# Mutating a minibinder against a phage related protein from Bacillales

Target sequence: MFIIQNIETEFYLKHNGSESLEHPYIEVACPGDAEAFSSLKHAKYAVTWYCDMFKKWRIIDVYEGKSYVKNKIFEFVLEEAM

Starting binder sequence: SRFFRSAGESAEAVEILRELLRQVRESGPIRRVASYIEYLERNPESEEFEEVYDAVYRRLLEAIRAQQ

All structures and effects on binding described here are computed predictions, not measurements.

## Step 1. Val52 to Trp

In the calculations, mutating the binder's Val52 to Trp is predicted to weaken binding. This puts a bulky ring system on helix 3, but neither version docks convincingly, so contacts cannot explain the difference. The starting sequence remains the working design.

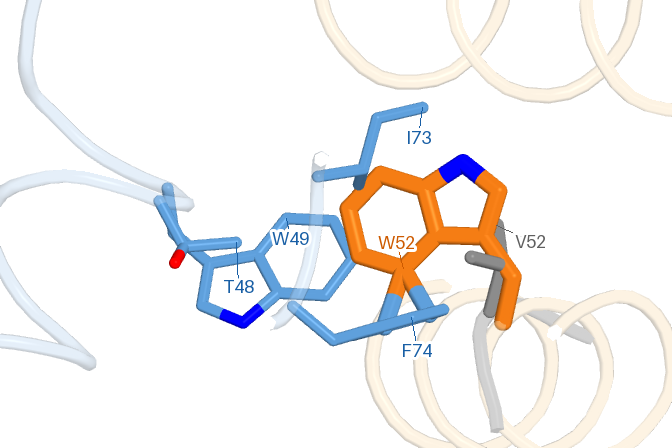
Val52 (gray) to Trp (orange), with the old binder superimposed on the new pose and target Thr48, Trp49, Ile73 and Phe74 in blue. Dashes in these pictures mark polar contacts in a single prediction; the description keeps to bonds found in a majority of the models.

## Step 2. Glu9 to Thr and Tyr36 to Ala

There is reason to expect that Glu9 to Thr with Tyr36 to Ala makes binding weaker. Helix 1 loses a charge and helix 2 an aromatic ring. The binder's placement is still uncertain, neither mutation can be singled out, and both are dropped.

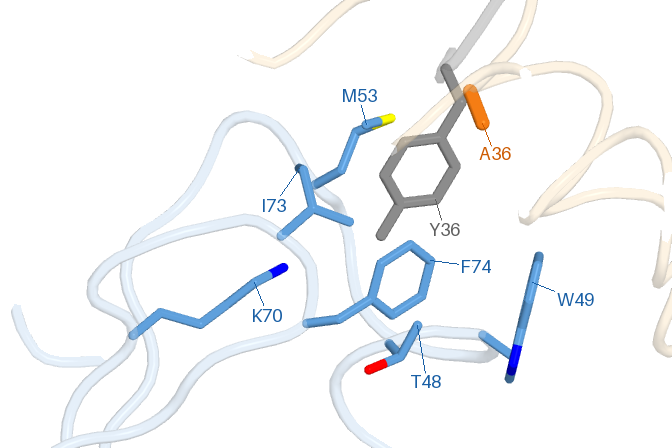
Tyr36 to Ala, with target Thr48, Trp49, Met53, Ile73 and Phe74.

## Step 3. Ala55 to Gln

Taken on its own, Ala55 to Gln appears to favor binding in the model. The binder now has a credible pose, in which Gln55 on helix 3 lies against target Phe74. The longer side chain probably reaches a surface that alanine cannot, and it joins the working design.

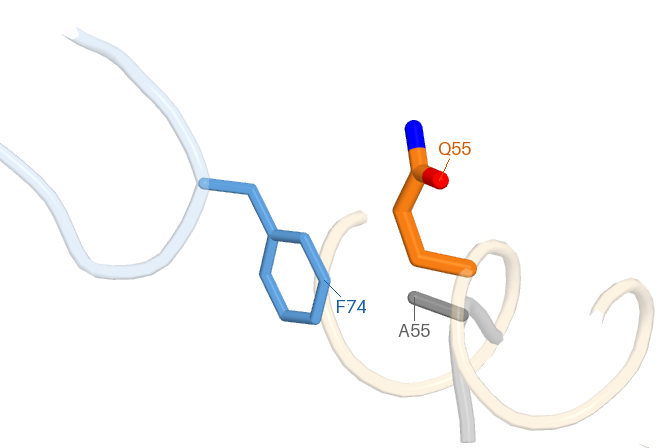
Ala55 to Gln, with target Phe74.

## Step 4. Gly28 to Ala, Arg32 to Pro and Ser35 to Arg

Together, Gly28 to Ala, Arg32 to Pro and Ser35 to Arg are predicted to strengthen binding greatly. On helix 2, Ser35 touched target Met53, whereas Arg35 rests against Phe54 and forms a salt bridge with Asp52. Pro32 keeps the old arginine's contacts with target Tyr50 and Cys51 but gives up Trp49 and Asp52. In the preceding loop, Ala28 loses glycine's glancing contact with target Leu21 and Glu22.

Elsewhere, binder Glu38 and Tyr39 gain contact with target Phe54, while binder Glu48 leaves target Lys72. The salt bridge may help, as may a rigid proline near the start of a helix, but their effects cannot be separated. All three mutations are kept.

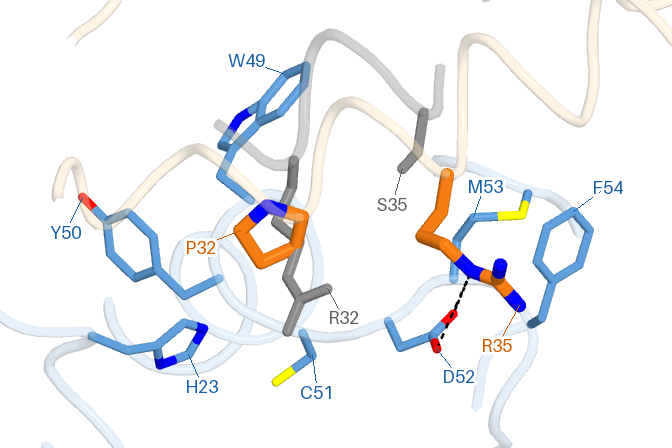
Arg32 to Pro and Ser35 to Arg, with the target stretch from Trp49 to Phe54.

## Step 5. Arg35 to Val and Gln55 to Asp

Binding is expected to be much weaker with Arg35 to Val and Gln55 to Asp. Valine cannot replace the salt bridge to target Asp52, and aspartate brings a short, charged group to where Gln55 meets target Trp49 and Phe74. Either could explain why the pose becomes unreliable, and neither is retained.

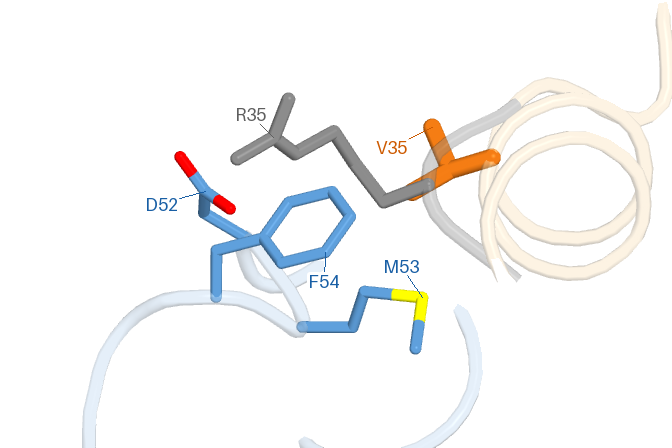
Arg35 to Val, with target Asp52, Met53 and Phe54.

## Step 6. Tyr39 to Trp

By itself, Tyr39 to Trp appears to disfavor modelled binding strongly. Tyr39, on helix 2, sits against the hydrophobic target residues Met53, Phe54 and Ile73, whereas the variant finds no convincing placement. The larger indole may not fit this space, and tyrosine stays.

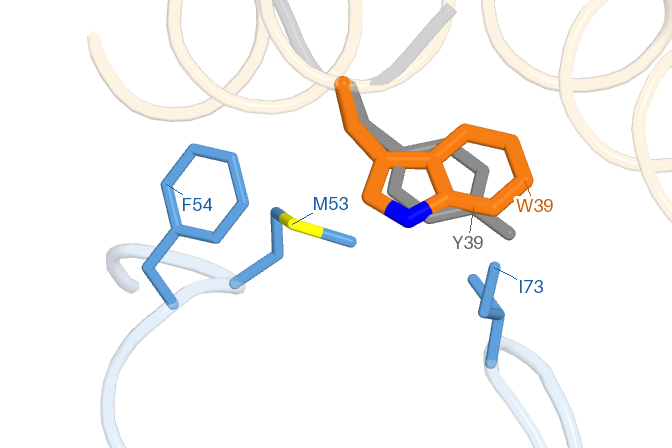
Tyr39 to Trp, overlaid on the earlier pose with target Met53, Phe54 and Ile73.

## Step 7. Leu40 to Met

The calculations predict that Leu40 to Met strengthens binding. Neither side chain at this helix 2 position touches the target consistently, although binder Ile30 gains contact with target Tyr50. The effect is presumably indirect, perhaps because flexible methionine lets the helices settle differently. Met40 is carried forward.

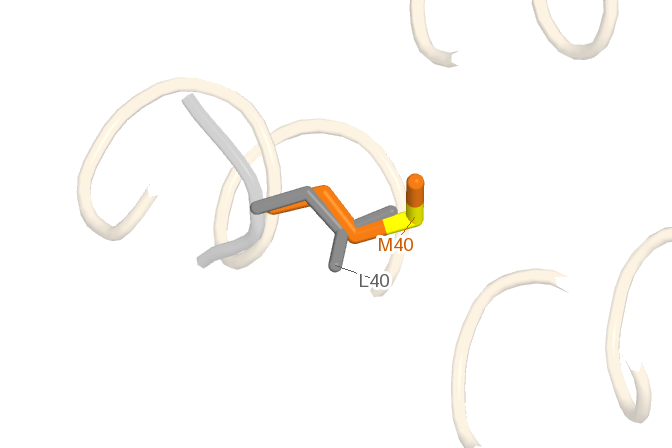
Leu40 to Met, with no target residue near enough to show.

## Step 8. Arg35 to Lys and Tyr39 to Lys

There is reason to expect that changing both Arg35 and Tyr39 to Lys makes binding far weaker. No dependable pose remains. Lys35 keeps the positive charge but lacks arginine's flat guanidinium group for pairing with target Asp52, while Lys39 would bring a charge to target Met53, Phe54 and Ile73. The pair is discarded.

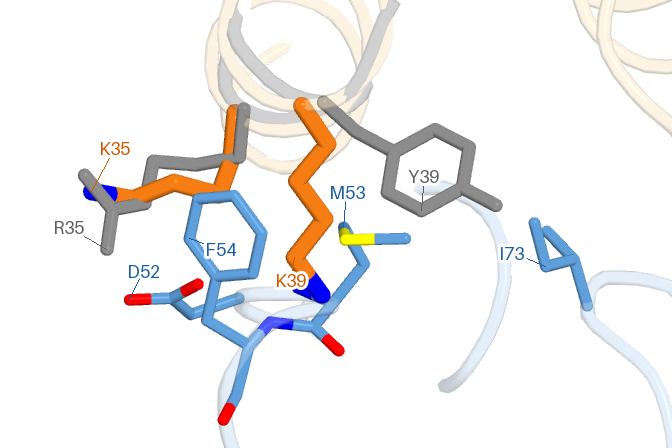
Arg35 and Tyr39 to Lys, overlaid on the earlier pose with target Asp52, Met53, Phe54 and Ile73.

## Step 9. Tyr39 to Leu

Taken alone, Tyr39 to Leu appears to reduce predicted binding sharply. Leucine is hydrophobic, like target Met53, Phe54 and Ile73, yet the binder no longer docks reliably. Since tryptophan also fares poorly, the patch seems to need tyrosine's particular shape and reach. The working design is unchanged.

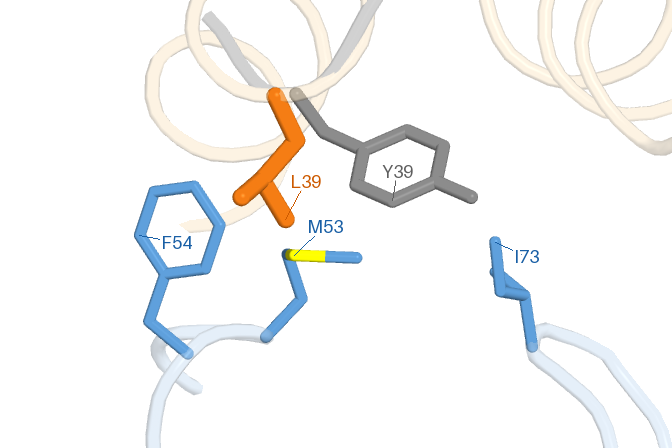
Tyr39 to Leu, overlaid on the earlier pose with target Met53, Phe54 and Ile73.

## Step 10. Glu48 to Lys

Glu48 to Lys is predicted to weaken binding greatly. Glu48, on helix 3, touches target Ile73 and hydrogen bonds to its backbone, but the variant has no clear pose. Lysine's side chain cannot accept a hydrogen bond and may be repelled by target Lys72. Glutamate is retained.

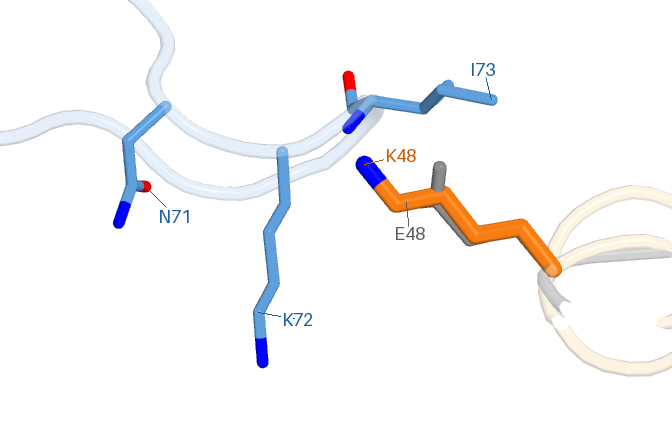
Glu48 to Lys, overlaid on the earlier pose with target Asn71, Lys72 and Ile73.

## Step 11. Val52 to Tyr

Much weaker binding is expected from Val52 to Tyr. The compact valine fits against target Ile73 and Phe74, and with tyrosine the placement becomes uncertain. A large ring probably crowds this spot, which would also agree with the tryptophan result in step 1. Valine stays.

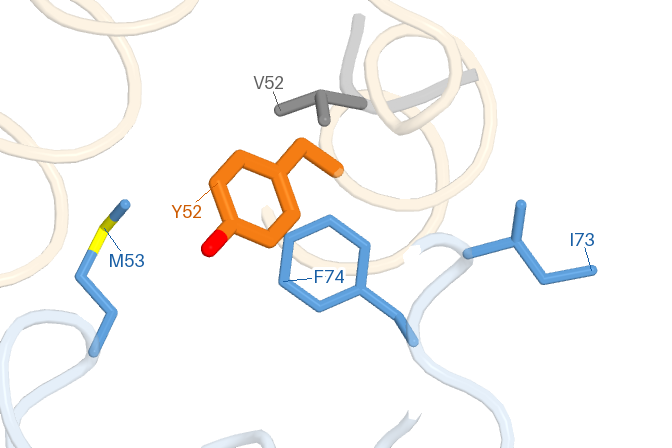
Val52 to Tyr, with target Met53, Ile73 and Phe74.

## Step 12. Val33 to Ile and Ala63 to Ile

Taken together, Val33 to Ile and Ala63 to Ile appear to favor binding in the model. Position 33 on helix 2 contacts target Trp49 before and after, while position 63 on helix 3 makes no lasting target contact in either form. Binder Pro32 regains target Trp49 and binder Glu48 regains target Lys72, though binder Ile30 leaves target Tyr50.

Ile33 may cover the tryptophan more fully, or Ile63 may adjust the binder's own packing. Both enter the working design.

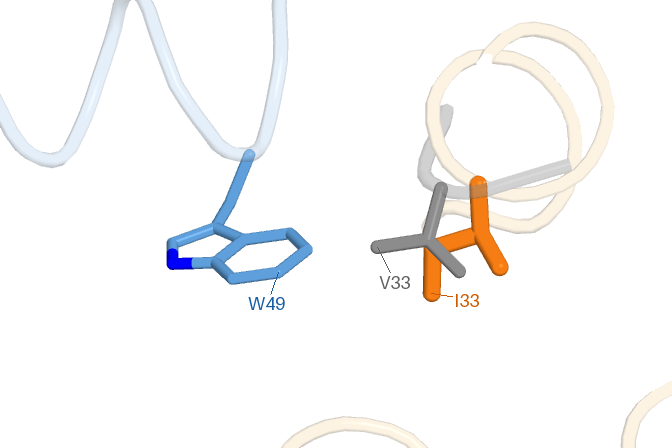
Val33 to Ile, with target Trp49.

## Step 13. Glu48 to Leu

In the calculations, Glu48 to Leu is predicted to weaken binding severely. Leucine still touches target Ile73 but loses the backbone hydrogen bond and the Lys72 contact. A new contact between binder Arg31 and target Glu22 evidently does not compensate. Alongside step 10, this suggests that the carboxylate matters, and the mutation is dropped.

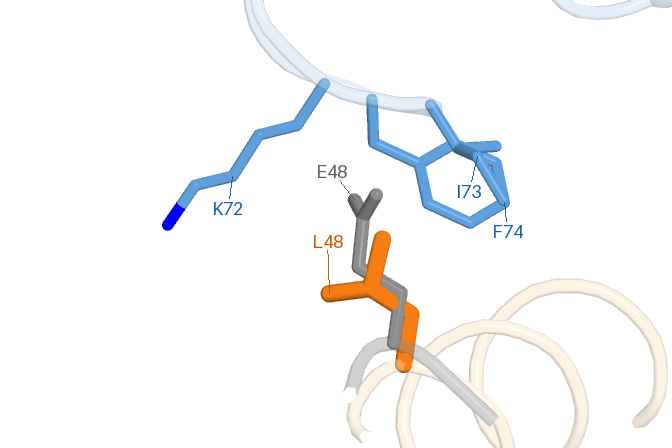
Glu48 to Leu, with target Lys72, Ile73 and Phe74.

## Step 14. Ser27 to Tyr, Tyr39 to Ile and Glu51 to Val

There is reason to expect far weaker binding from Ser27 to Tyr, Tyr39 to Ile and Glu51 to Val. Beforehand, loop residue Ser27 only grazes target Ser20, Leu21 and Glu22, Tyr39 covers its hydrophobic patch, and Glu51 on helix 3 meets target Phe74. Afterward, the binder cannot be placed reliably. Losing Tyr39 is a plausible cause, given steps 6 and 9, but the other mutations may contribute. None is kept.

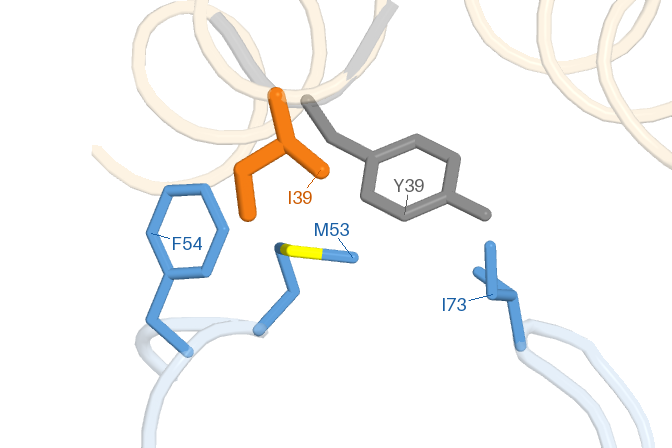
Tyr39 to Ile, overlaid on the earlier pose with target Met53, Phe54 and Ile73.

## Step 15. Tyr39 to Leu and Glu48 to Arg

As a pair, Tyr39 to Leu and Glu48 to Arg appear to disfavor modelled binding strongly. One removes the ring lying against target Met53, Phe54 and Ile73, and the other reverses the charge beside target Lys72. No credible pose survives, and both are rejected. Leu39 alone already carries a large predicted cost, so arginine's share is unknown.

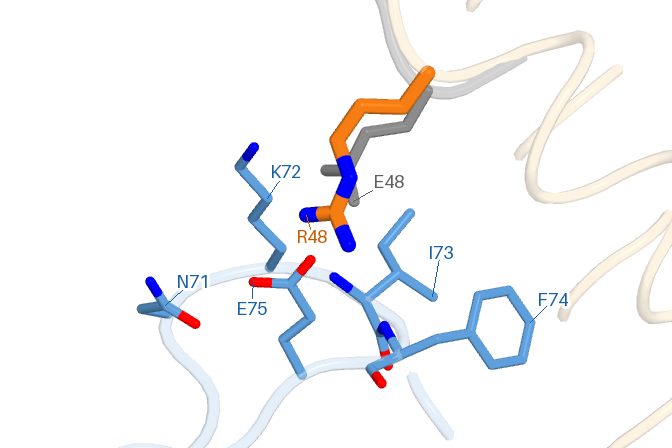
Glu48 to Arg, overlaid on the earlier pose with the target stretch from Asn71 to Glu75.

## Step 16. Pro29 to Glu

Pro29 to Glu is predicted to leave binding about the same. The loop proline rests on target Tyr50. Glutamate keeps that contact, adds Trp49 and hydrogen bonds to Tyr45. Binder Ala28 also gains target Pro24 and Tyr50, but binder Gln55 loses target Trp49. The gains and losses may cancel, and the working design keeps proline.

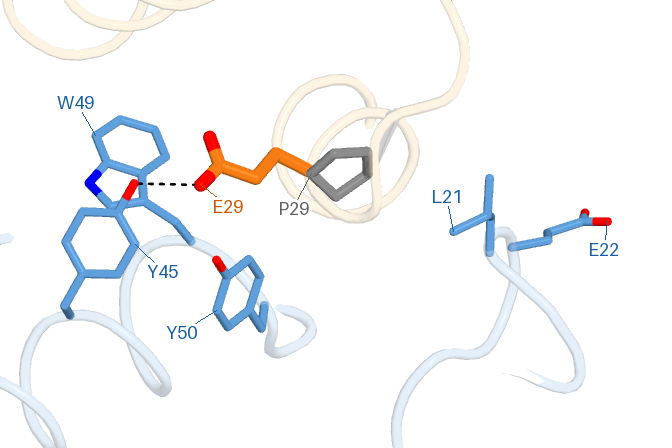
Pro29 to Glu, with target Leu21, Glu22, Tyr45, Trp49 and Tyr50.

## The resulting design and the target's preferences

The best design is the one reached in step 12, predicted to bind far better than the start and through a confidently modelled interface. It carries Ala28, Pro32, Ile33, Arg35, Met40, Gln55 and Ile63.

Final binder sequence: SRFFRSAGESAEAVEILRELLRQVRESAPIRPIARYIEYMERNPESEEFEEVYDQVYRRLLEIIRAQQ

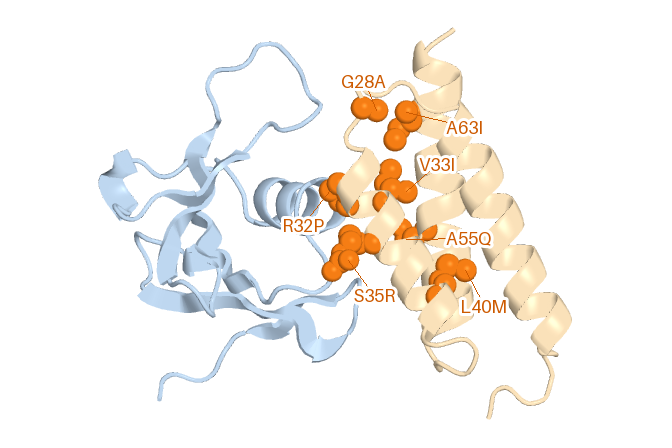
The final complex, with the target pale blue, the binder pale orange and side chains that differ from the start as orange spheres.

The predictions favor a binder whose helices 2 and 3 cover the target's Trp49, Met53, Phe54, Ile73 and Phe74. The clearest preferences are for tyrosine at binder position 39, a compact hydrophobic residue at 52, glutamate at 48 to hydrogen bond with the target backbone, and glutamine over alanine at 55.

Arg35 opposite target Asp52, and Pro32 and Ile33 against target Trp49, are also favored, though only as parts of combined mutations. Binder Tyr36 spans much of the hydrophobic surface and hydrogen bonds to the backbone of target Thr48, while binder Arg59 hydrogen bonds to target Tyr45, but neither is tested alone.

The same predictions argue against large rings at binder position 52, positive or purely hydrophobic side chains at 48, and replacing Tyr39 with either a larger aromatic or an aliphatic residue.